# Nanobody substitutions at a helix and strand of a DUF2007 protein

A tyrosine projecting from a helix marked the modelled binding site on the target, a DUF2007 domain-containing protein from Desulfurococcales. Beside it lay a tryptophan, an arginine and a strand rich in phenylalanine. Nothing here was measured: the structures and the effects on binding were all computed predictions.

Target sequence: MIGRITGSTITLQEAMNYWDLRSVLEVLNPLLVEHGYEPVFFFEGTPVLGQGGFSVIIKLSKELAPSDRRLVKRILEANGFKVVEEDQR

Starting nanobody (VHH): EVQLVESGGGLVQPGGSLRLSCAASGVTSSTYIMGWFRQAPGKGREFVATHYVRGNTDRTNYADSVKGRFTISRDNAGNSVYLQMNSLRAEDTAVYYCLFNEFPGGLFSLDNEYWGQGTQVTVSS

The two are predicted to dock like this:
Amino acid sequence: MIGRITGSTITLQEAMNYWDLRSVLEVLNPLLVEHGYEPVFFFEGTPVLGQGGFSVIIKLSKELAPSDRRLVKRILEANGFKVVEEDQR
Amino acid sequence: EVQLVESGGGLVQPGGSLRLSCAASGVTSSTYIMGWFRQAPGKGREFVATHYVRGNTDRTNYADSVKGRFTISRDNAGNSVYLQMNSLRAEDTAVYYCLFNEFPGGLFSLDNEYWGQGTQVTVSS
Repeated sequence: MIGRITGSTITLQEAMNYWDLRSVLEVLNPLLVEHGYEPVFFFEGTPVLGQGGFSVIIKLSKELAPSDRRLVKRILEANGFKVVEEDQR
Repeated sequence: EVQLVESGGGLVQPGGSLRLSCAASGVTSSTYIMGWFRQAPGKGREFVATHYVRGNTDRTNYADSVKGRFTISRDNAGNSVYLQMNSLRAEDTAVYYCLFNEFPGGLFSLDNEYWGQGTQVTVSS
């Protein structure tokens, strides 16, 4: 499972089933809401890289602050996601 | 509001078969997931099978422990999902739960997630 963080977007990919995505979103959503990011989640059930996984795109109202980005990364890693951070450099 | 009704559980001998049904009412989206989860005594709920629908396109996913023995399907006219369980084993004994979630416009929310009450499956000689 892959988590991509690009400024104001978090993409979760290659989840084996709905439950893996649901479990991590149950933790992330209240955190992102509390920190004022107004998250919107989009579900993609079509196959992505690797075996026919599920994906979620999380759109935020603003870019993750550095401390929040580190916290999100830790949560994703604790939930079995390999984190890829994509900056414009 | 979505409501889910499971049926088809029961007592069966090892090697036997059962067919579970889950009927959803109140569904408003053409994009959704229905599926089956189970909970054995003393364990947490585990994934069994899901059926993802987007218009006329669908995809199925199975837990490794049930591949080749269980088949998820849906009915063409309604929002019902079925789990055909063949070659049943003692370790398949559990309460089986139907899950449903809708994705209107592709949006995902836990507020659209619904669970059935569960149906008992017992595999015993």

Numbering runs sequentially along each chain, not by an antibody scheme. In the starting model, the binder's CDR1 and CDR3 gathered around that tyrosine, Tyr18, while CDR2 met the target's loops and the framework covered target Asn17 and Trp19. Each mutant was built on and compared with the reference, the best design up to that point.

## Tyr52Trp/Gly106Asn/Glu113Leu

Edited by Tyr52Trp/Gly106Asn/Glu113Leu, the binder was predicted to bind far less strongly, and the starting design remained the reference. Binder Tyr52 had rested against target Phe43, Gly45 and Phe54, and Gly106 had paired its backbone with that of Phe43. Binder Glu113 had hydrogen-bonded to target Tyr18 and formed a salt bridge with Arg22, neither of which leucine can do. The mutant could not be placed reliably, so the cause stayed unresolved.

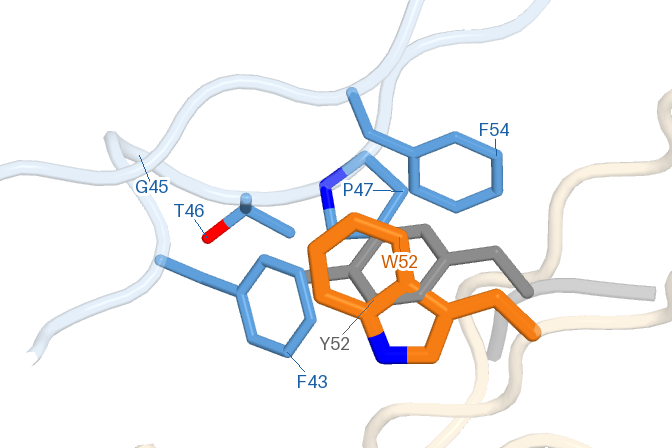
Tyr52Trp, with the old side chain in gray, the new one in orange and target residues, including Phe43, Gly45 and Phe54, in blue. Here and below, any dashes link polar atoms that lie close in one sampled model; some don't hold up in repeat predictions, and the text doesn't count them.

## Ile33Phe/Thr50Ile/Arg59Ser

Next to the reference, Ile33Phe/Thr50Ile/Arg59Ser was predicted to bind worse and was dropped. Binder Ile33 had touched target Tyr18, and Thr50 had grazed target Phe54. Binder Arg59 had lain across target Pro47 and Phe54, hydrogen-bonding to the backbone of Gly52 and Gly53. Serine was probably too short for that role, but there was no dependable model to check.

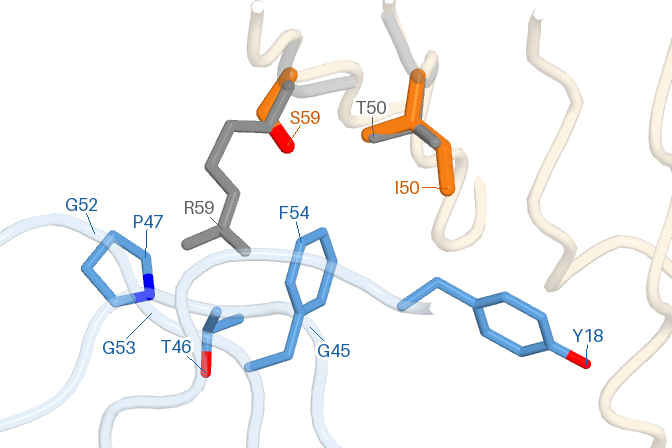
Arg59Ser and Thr50Ile, overlaid on the reference pose near target Pro47, Gly52, Gly53 and Phe54.

## Leu107Arg/Phe108Leu/Leu110Thr

With Leu107Arg/Phe108Leu/Leu110Thr in place, the binder fell far below the reference in predicted binding. In CDR3, Leu107 had covered target Phe42, Phe108 had nestled among target Tyr18, Leu25, Phe41 and Phe43, and Leu110 had leaned on target Arg22 and Glu26. Smaller or more polar residues plausibly weakened this hydrophobic surface, though no convincing complex emerged.

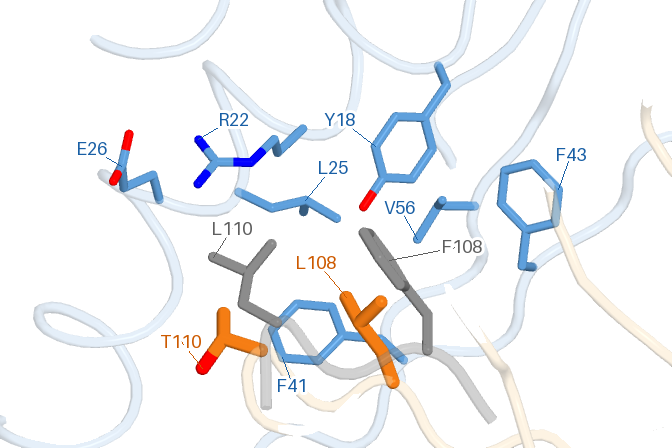
Phe108Leu and Leu110Thr, overlaid on the reference pose near target Tyr18, Arg22, Leu25 and Phe41.

## Asn56Tyr/Glu102Asp/Glu113Phe

In the Asn56Tyr/Glu102Asp/Glu113Phe mutant, computed recognition of the target was far poorer. Binder Asn56 and Glu102 had made no lasting contact, so suspicion fell on Glu113 and its polar bonds to target Tyr18 and Arg22. The mutant's placement was uncertain, and indirect effects of the other substitutions remained possible.

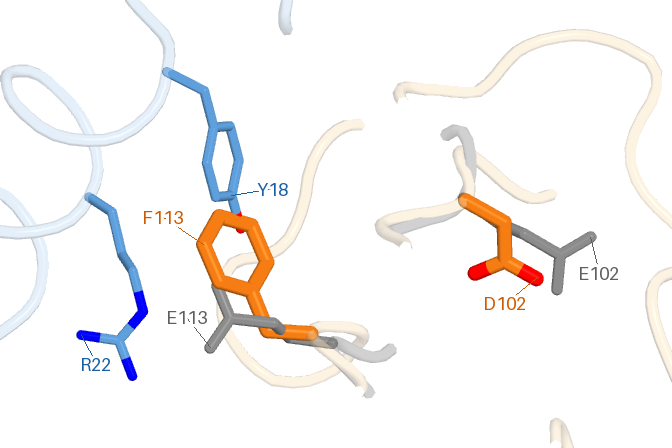
Glu113Phe and Glu102Asp, overlaid on the reference pose with target Tyr18 and Arg22.

## Arg54Ser

Edited by Arg54Ser, the binder was predicted to bind far more strongly and became the reference. The CDR2 arginine had formed a salt bridge with target Glu44, whereas serine only brushed target Thr46. Elsewhere, binder Phe108 picked up target Leu21, binder Leu110 picked up Leu25, and binder Arg59 lost its packing against Gly52. The local contacts did not explain the gain; perhaps shedding a long side chain let CDR3 seat better.

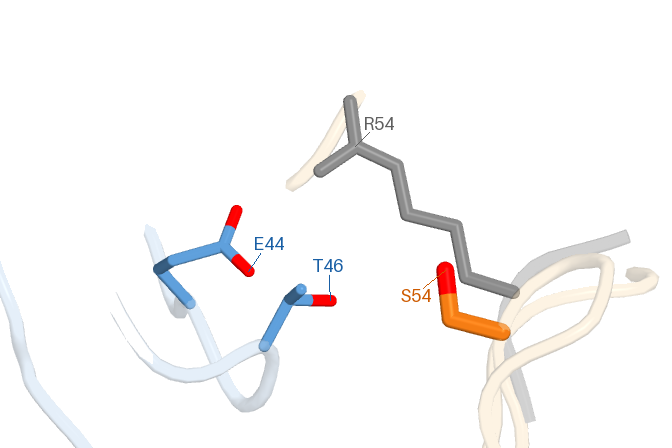
Arg54Ser beside target Glu44 and Thr46.

## Glu113Ser

Next to the new reference, Glu113Ser was predicted to bind far worse. This substitution isolated the CDR3 glutamate, and without it no reliable binding mode was found. Serine is short and uncharged, so it presumably gave up both the salt bridge to target Arg22 and the hydrogen bond to Tyr18.

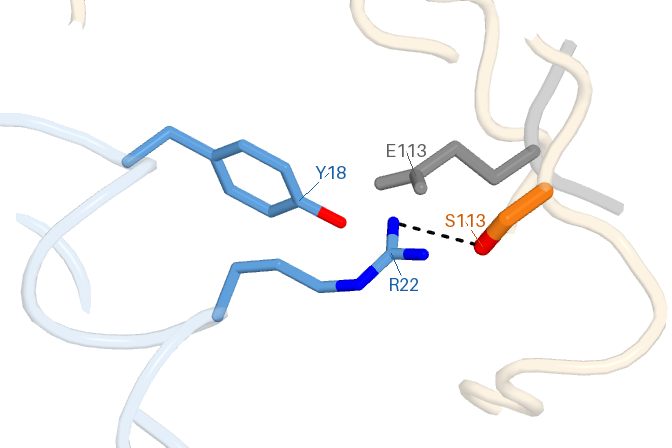
Glu113Ser beside target Tyr18 and Arg22.

## Asn101Thr/Phe103Arg

With Asn101Thr/Phe103Arg in place, the binder was predicted to underperform the reference badly. Binder Asn101 had hydrogen-bonded to target Tyr18, and Phe103 had lain against the target's Tyr18 and Phe43 rings. A charge in that aromatic patch, or threonine's shorter reach, could have been responsible, but the model was too uncertain to tell.

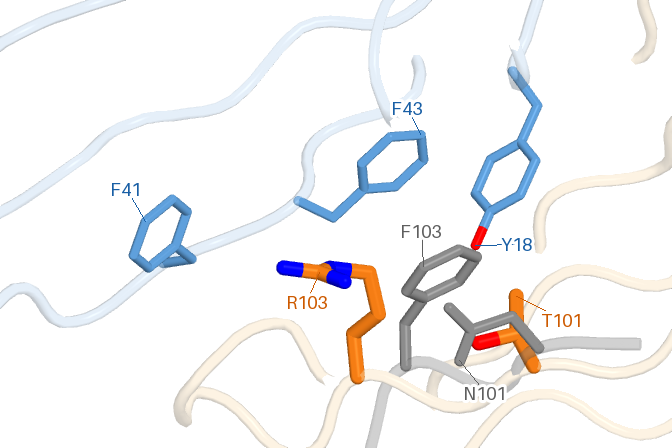
Phe103Arg and Asn101Thr near target Tyr18, Phe41 and Phe43.

## Ile33Val/Phe108Ile

In the Ile33Val/Phe108Ile mutant, predicted recognition was far poorer. Binder Val33 still touched target Tyr18. Binder Ile108 held on to the target strand, including the backbone bond to Phe41, but lost Tyr18, Leu21 and Arg22 on the helix. CDR2 also lost its hydrogen bonds to target Gly45. The phenyl ring seemed necessary to span helix and strand, although Ile33Val may have contributed.

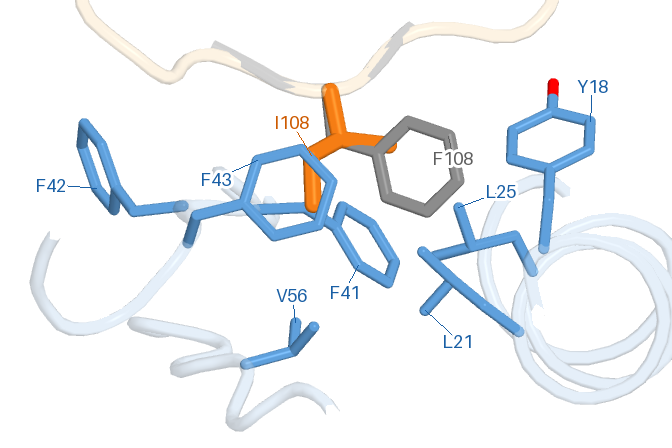
Phe108Ile among target Tyr18, Leu21, Leu25, Phe41 and Phe43.

## Leu99Tyr

Edited by Leu99Tyr, the binder was expected to bind less strongly, and the reference stood. This CDR3 position kept its packing against target Tyr18 and even added a hydrogen bond to it, but binder Phe108 lost touch with target Leu21, Arg22 and Val56. The bulkier ring may have cost more in packing than the new bond returned.

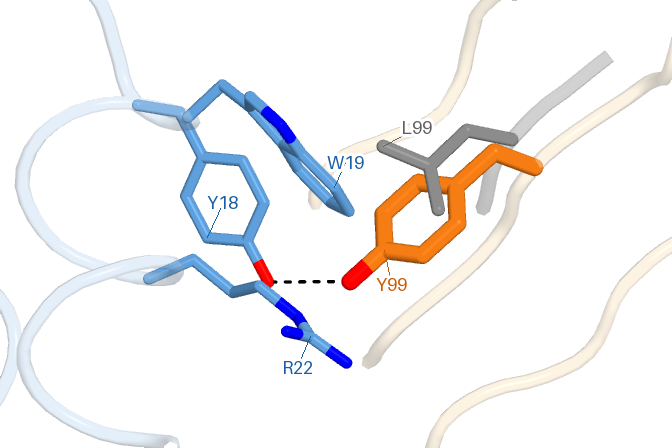
Leu99Tyr near target Tyr18, Trp19 and Arg22.

## Tyr52Phe/Glu113Phe

Next to the reference, Tyr52Phe/Glu113Phe was computed to bind far worse. Binder Tyr52 had by now been hydrogen-bonding to the backbone of target Gly45, and phenylalanine lacks its hydroxyl. No trustworthy complex was obtained, but given Glu113Ser, losing the carboxylate could have sufficed.

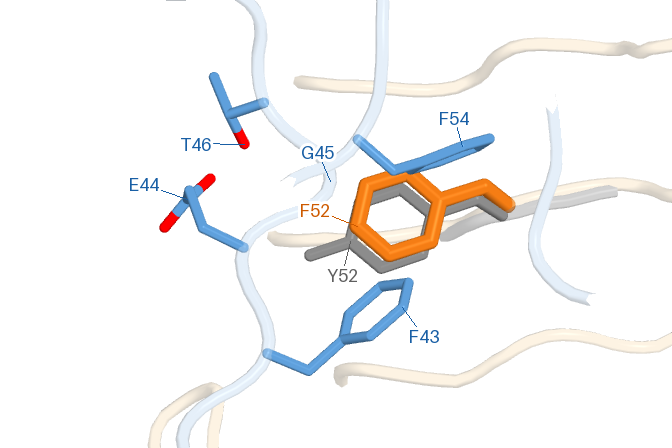
Tyr52Phe, overlaid on the reference pose near target Phe43, Gly45 and Phe54.

## Thr57Ser/Glu113Pro

With Thr57Ser/Glu113Pro in place, predicted binding trailed far behind the reference. Binder Thr57 had only skimmed target Thr46. Proline was the likelier culprit, since it removed the partner of target Arg22 and could have distorted CDR3, though the mutant's position was poorly defined.

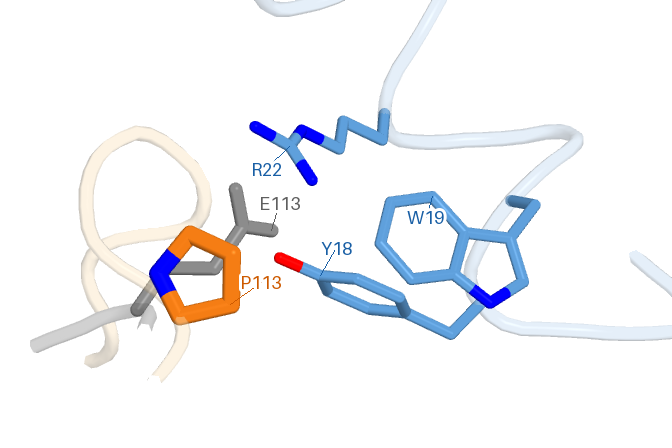
Glu113Pro near target Tyr18, Trp19 and Arg22.

## Gly105Leu/Ser109Ala/Glu113Ile

In the Gly105Leu/Ser109Ala/Glu113Ile mutant, modelled recognition was far poorer. Binder Gly105 and Ser109 had made only glancing contact with target Phe42 and Leu25, respectively. Without a credible pose the substitutions could not be separated, but the result again fitted a need for binder Glu113.

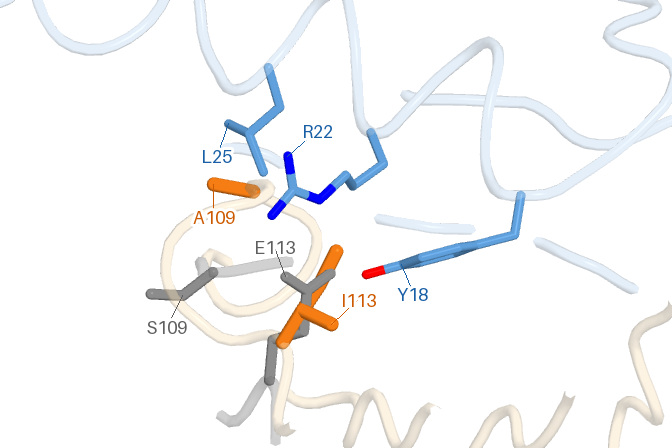
Glu113Ile and Ser109Ala, overlaid on the reference pose near target Tyr18, Arg22 and Leu25.

## Arg59His/Phe103Trp/Gly105Ile

Edited by Arg59His/Phe103Trp/Gly105Ile, the binder was predicted to bind far less strongly and was set aside. Binder Arg59 had reached the backbone of target Gly45 and Gly53, probably too far for histidine. The larger CDR3 residues might also have crowded target Tyr18, Phe42 and Phe43. Neither idea could be checked against a reliable structure.

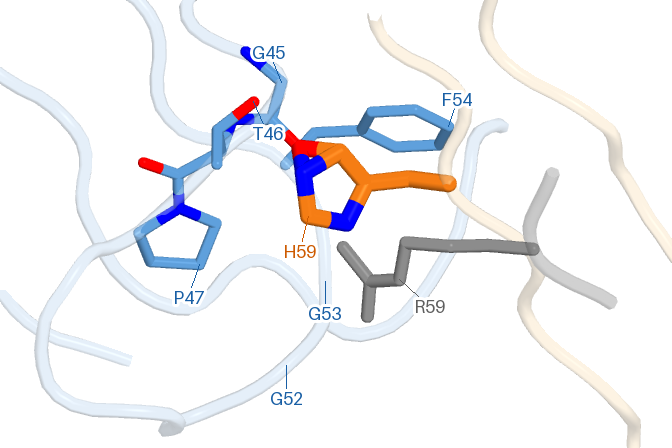
Arg59His near target Gly45, Pro47, Gly53 and Phe54.

## Asn101Gln/Leu107Val

Next to the reference, Asn101Gln/Leu107Val was predicted to bind better, and both substitutions were carried forward. Binder Gln101 preserved the hydrogen bond and packing with target Tyr18, while Val107 no longer consistently reached target Phe42. Hydrogen bonds from CDR2 to target Gly45 disappeared, as did contact between binder Asn61 and target Phe54. The longer amide may have met Tyr18 more comfortably, but the contacts did not account for the improvement.

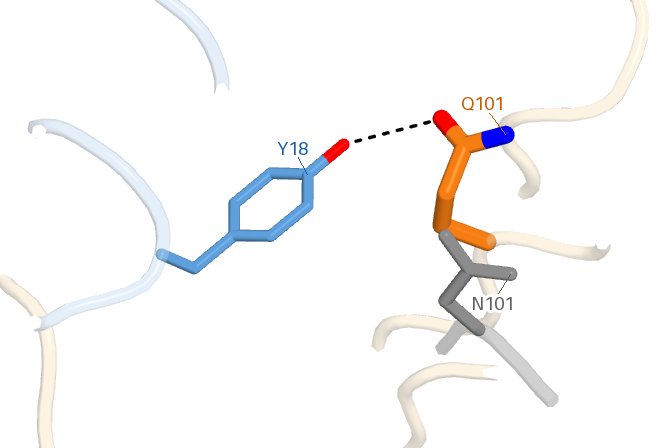
Asn101Gln beside target Tyr18.

## Val53Thr/Leu110Phe/Asn112Asp

With Val53Thr/Leu110Phe/Asn112Asp in place, the binder outperformed the reference in predicted binding and replaced it. Binder Leu110 had touched target Arg22 and Glu26, and phenylalanine extended that coverage along the helix to Leu25 and Asn29. Binder Thr53 and Asp112 made no persistent contact. Elsewhere, binder Ile33 gained target Phe54, Arg59 recovered its bond to target Gly45, and Leu99 left target Tyr18. The broader ring was the most plausible source of the gain, but it was not tested alone.

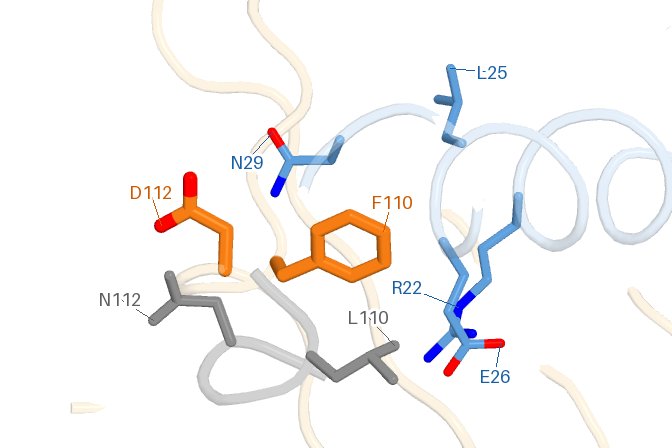
Leu110Phe and Asn112Asp with target Arg22, Leu25, Glu26 and Asn29.

## Arg59Lys

In the Arg59Lys mutant, predicted recognition was essentially intact, and the reference kept its arginine. Lysine retained the hydrogen bonds to the backbone of target Gly45 and Gly53 and the contact with Phe54, while giving up packing against Pro47 and Gly53. A long, positively charged donor appeared to be enough.

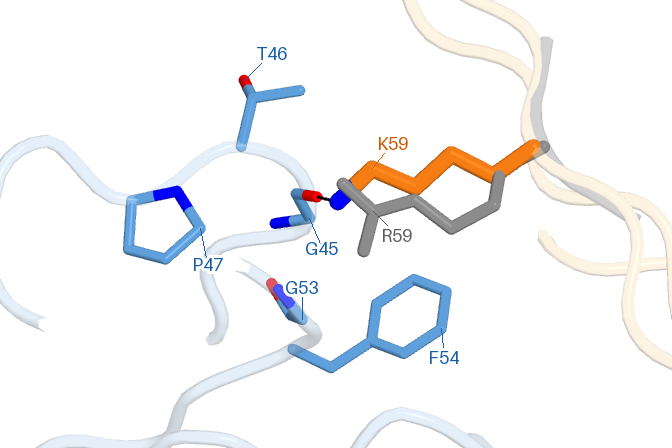
Arg59Lys near target Gly45, Pro47, Gly53 and Phe54.

## The resulting design

The best design carried Val53Thr/Arg54Ser/Asn101Gln/Leu107Val/Leu110Phe/Asn112Asp. It was predicted to bind far better than the starting nanobody, with a confidently modelled interface.

Final sequence: EVQLVESGGGLVQPGGSLRLSCAASGVTSSTYIMGWFRQAPGKGREFVATHYTSGNTDRTNYADSVKGRFTISRDNAGNSVYLQMNSLRAEDTAVYYCLFQEFPGGVFSFDDEYWGQGTQVTVSS

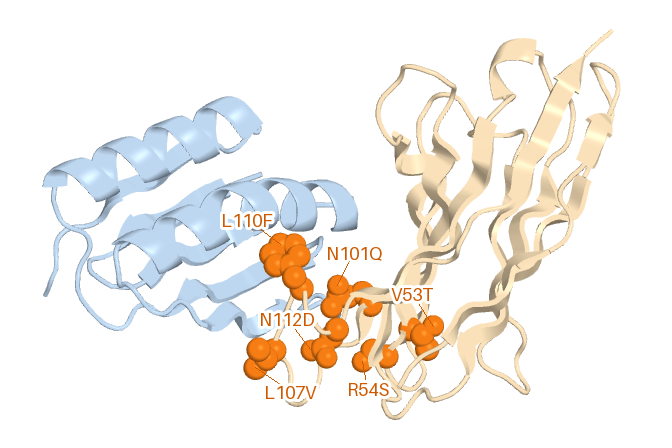
The final complex, with the target in pale blue, the binder in pale orange and the substituted side chains as orange spheres.

Against the target helix, the predictions favored glutamate at binder position 113, paired with target Arg22; every mutant lacking it fared far worse. Around target Tyr18 they favored an amide at binder 101 and phenylalanine at 103. They also favored phenylalanine at binder 108, bridging helix and strand, and at 110, lying along the helix, although the evidence for these positions came from combined substitutions. Binder Gly106 and Phe108 kept their backbone pairing with target Phe43 and Phe41, and framework Phe37, Phe47 and Trp115, never varied, covered target Trp19.

In CDR2, the predictions favored arginine or lysine at 59 to reach the target's loop backbone, and serine over arginine at 54. They argued against tyrosine at binder 99, against smaller or more polar replacements for the CDR3 phenylalanines, and most consistently against giving up Glu113.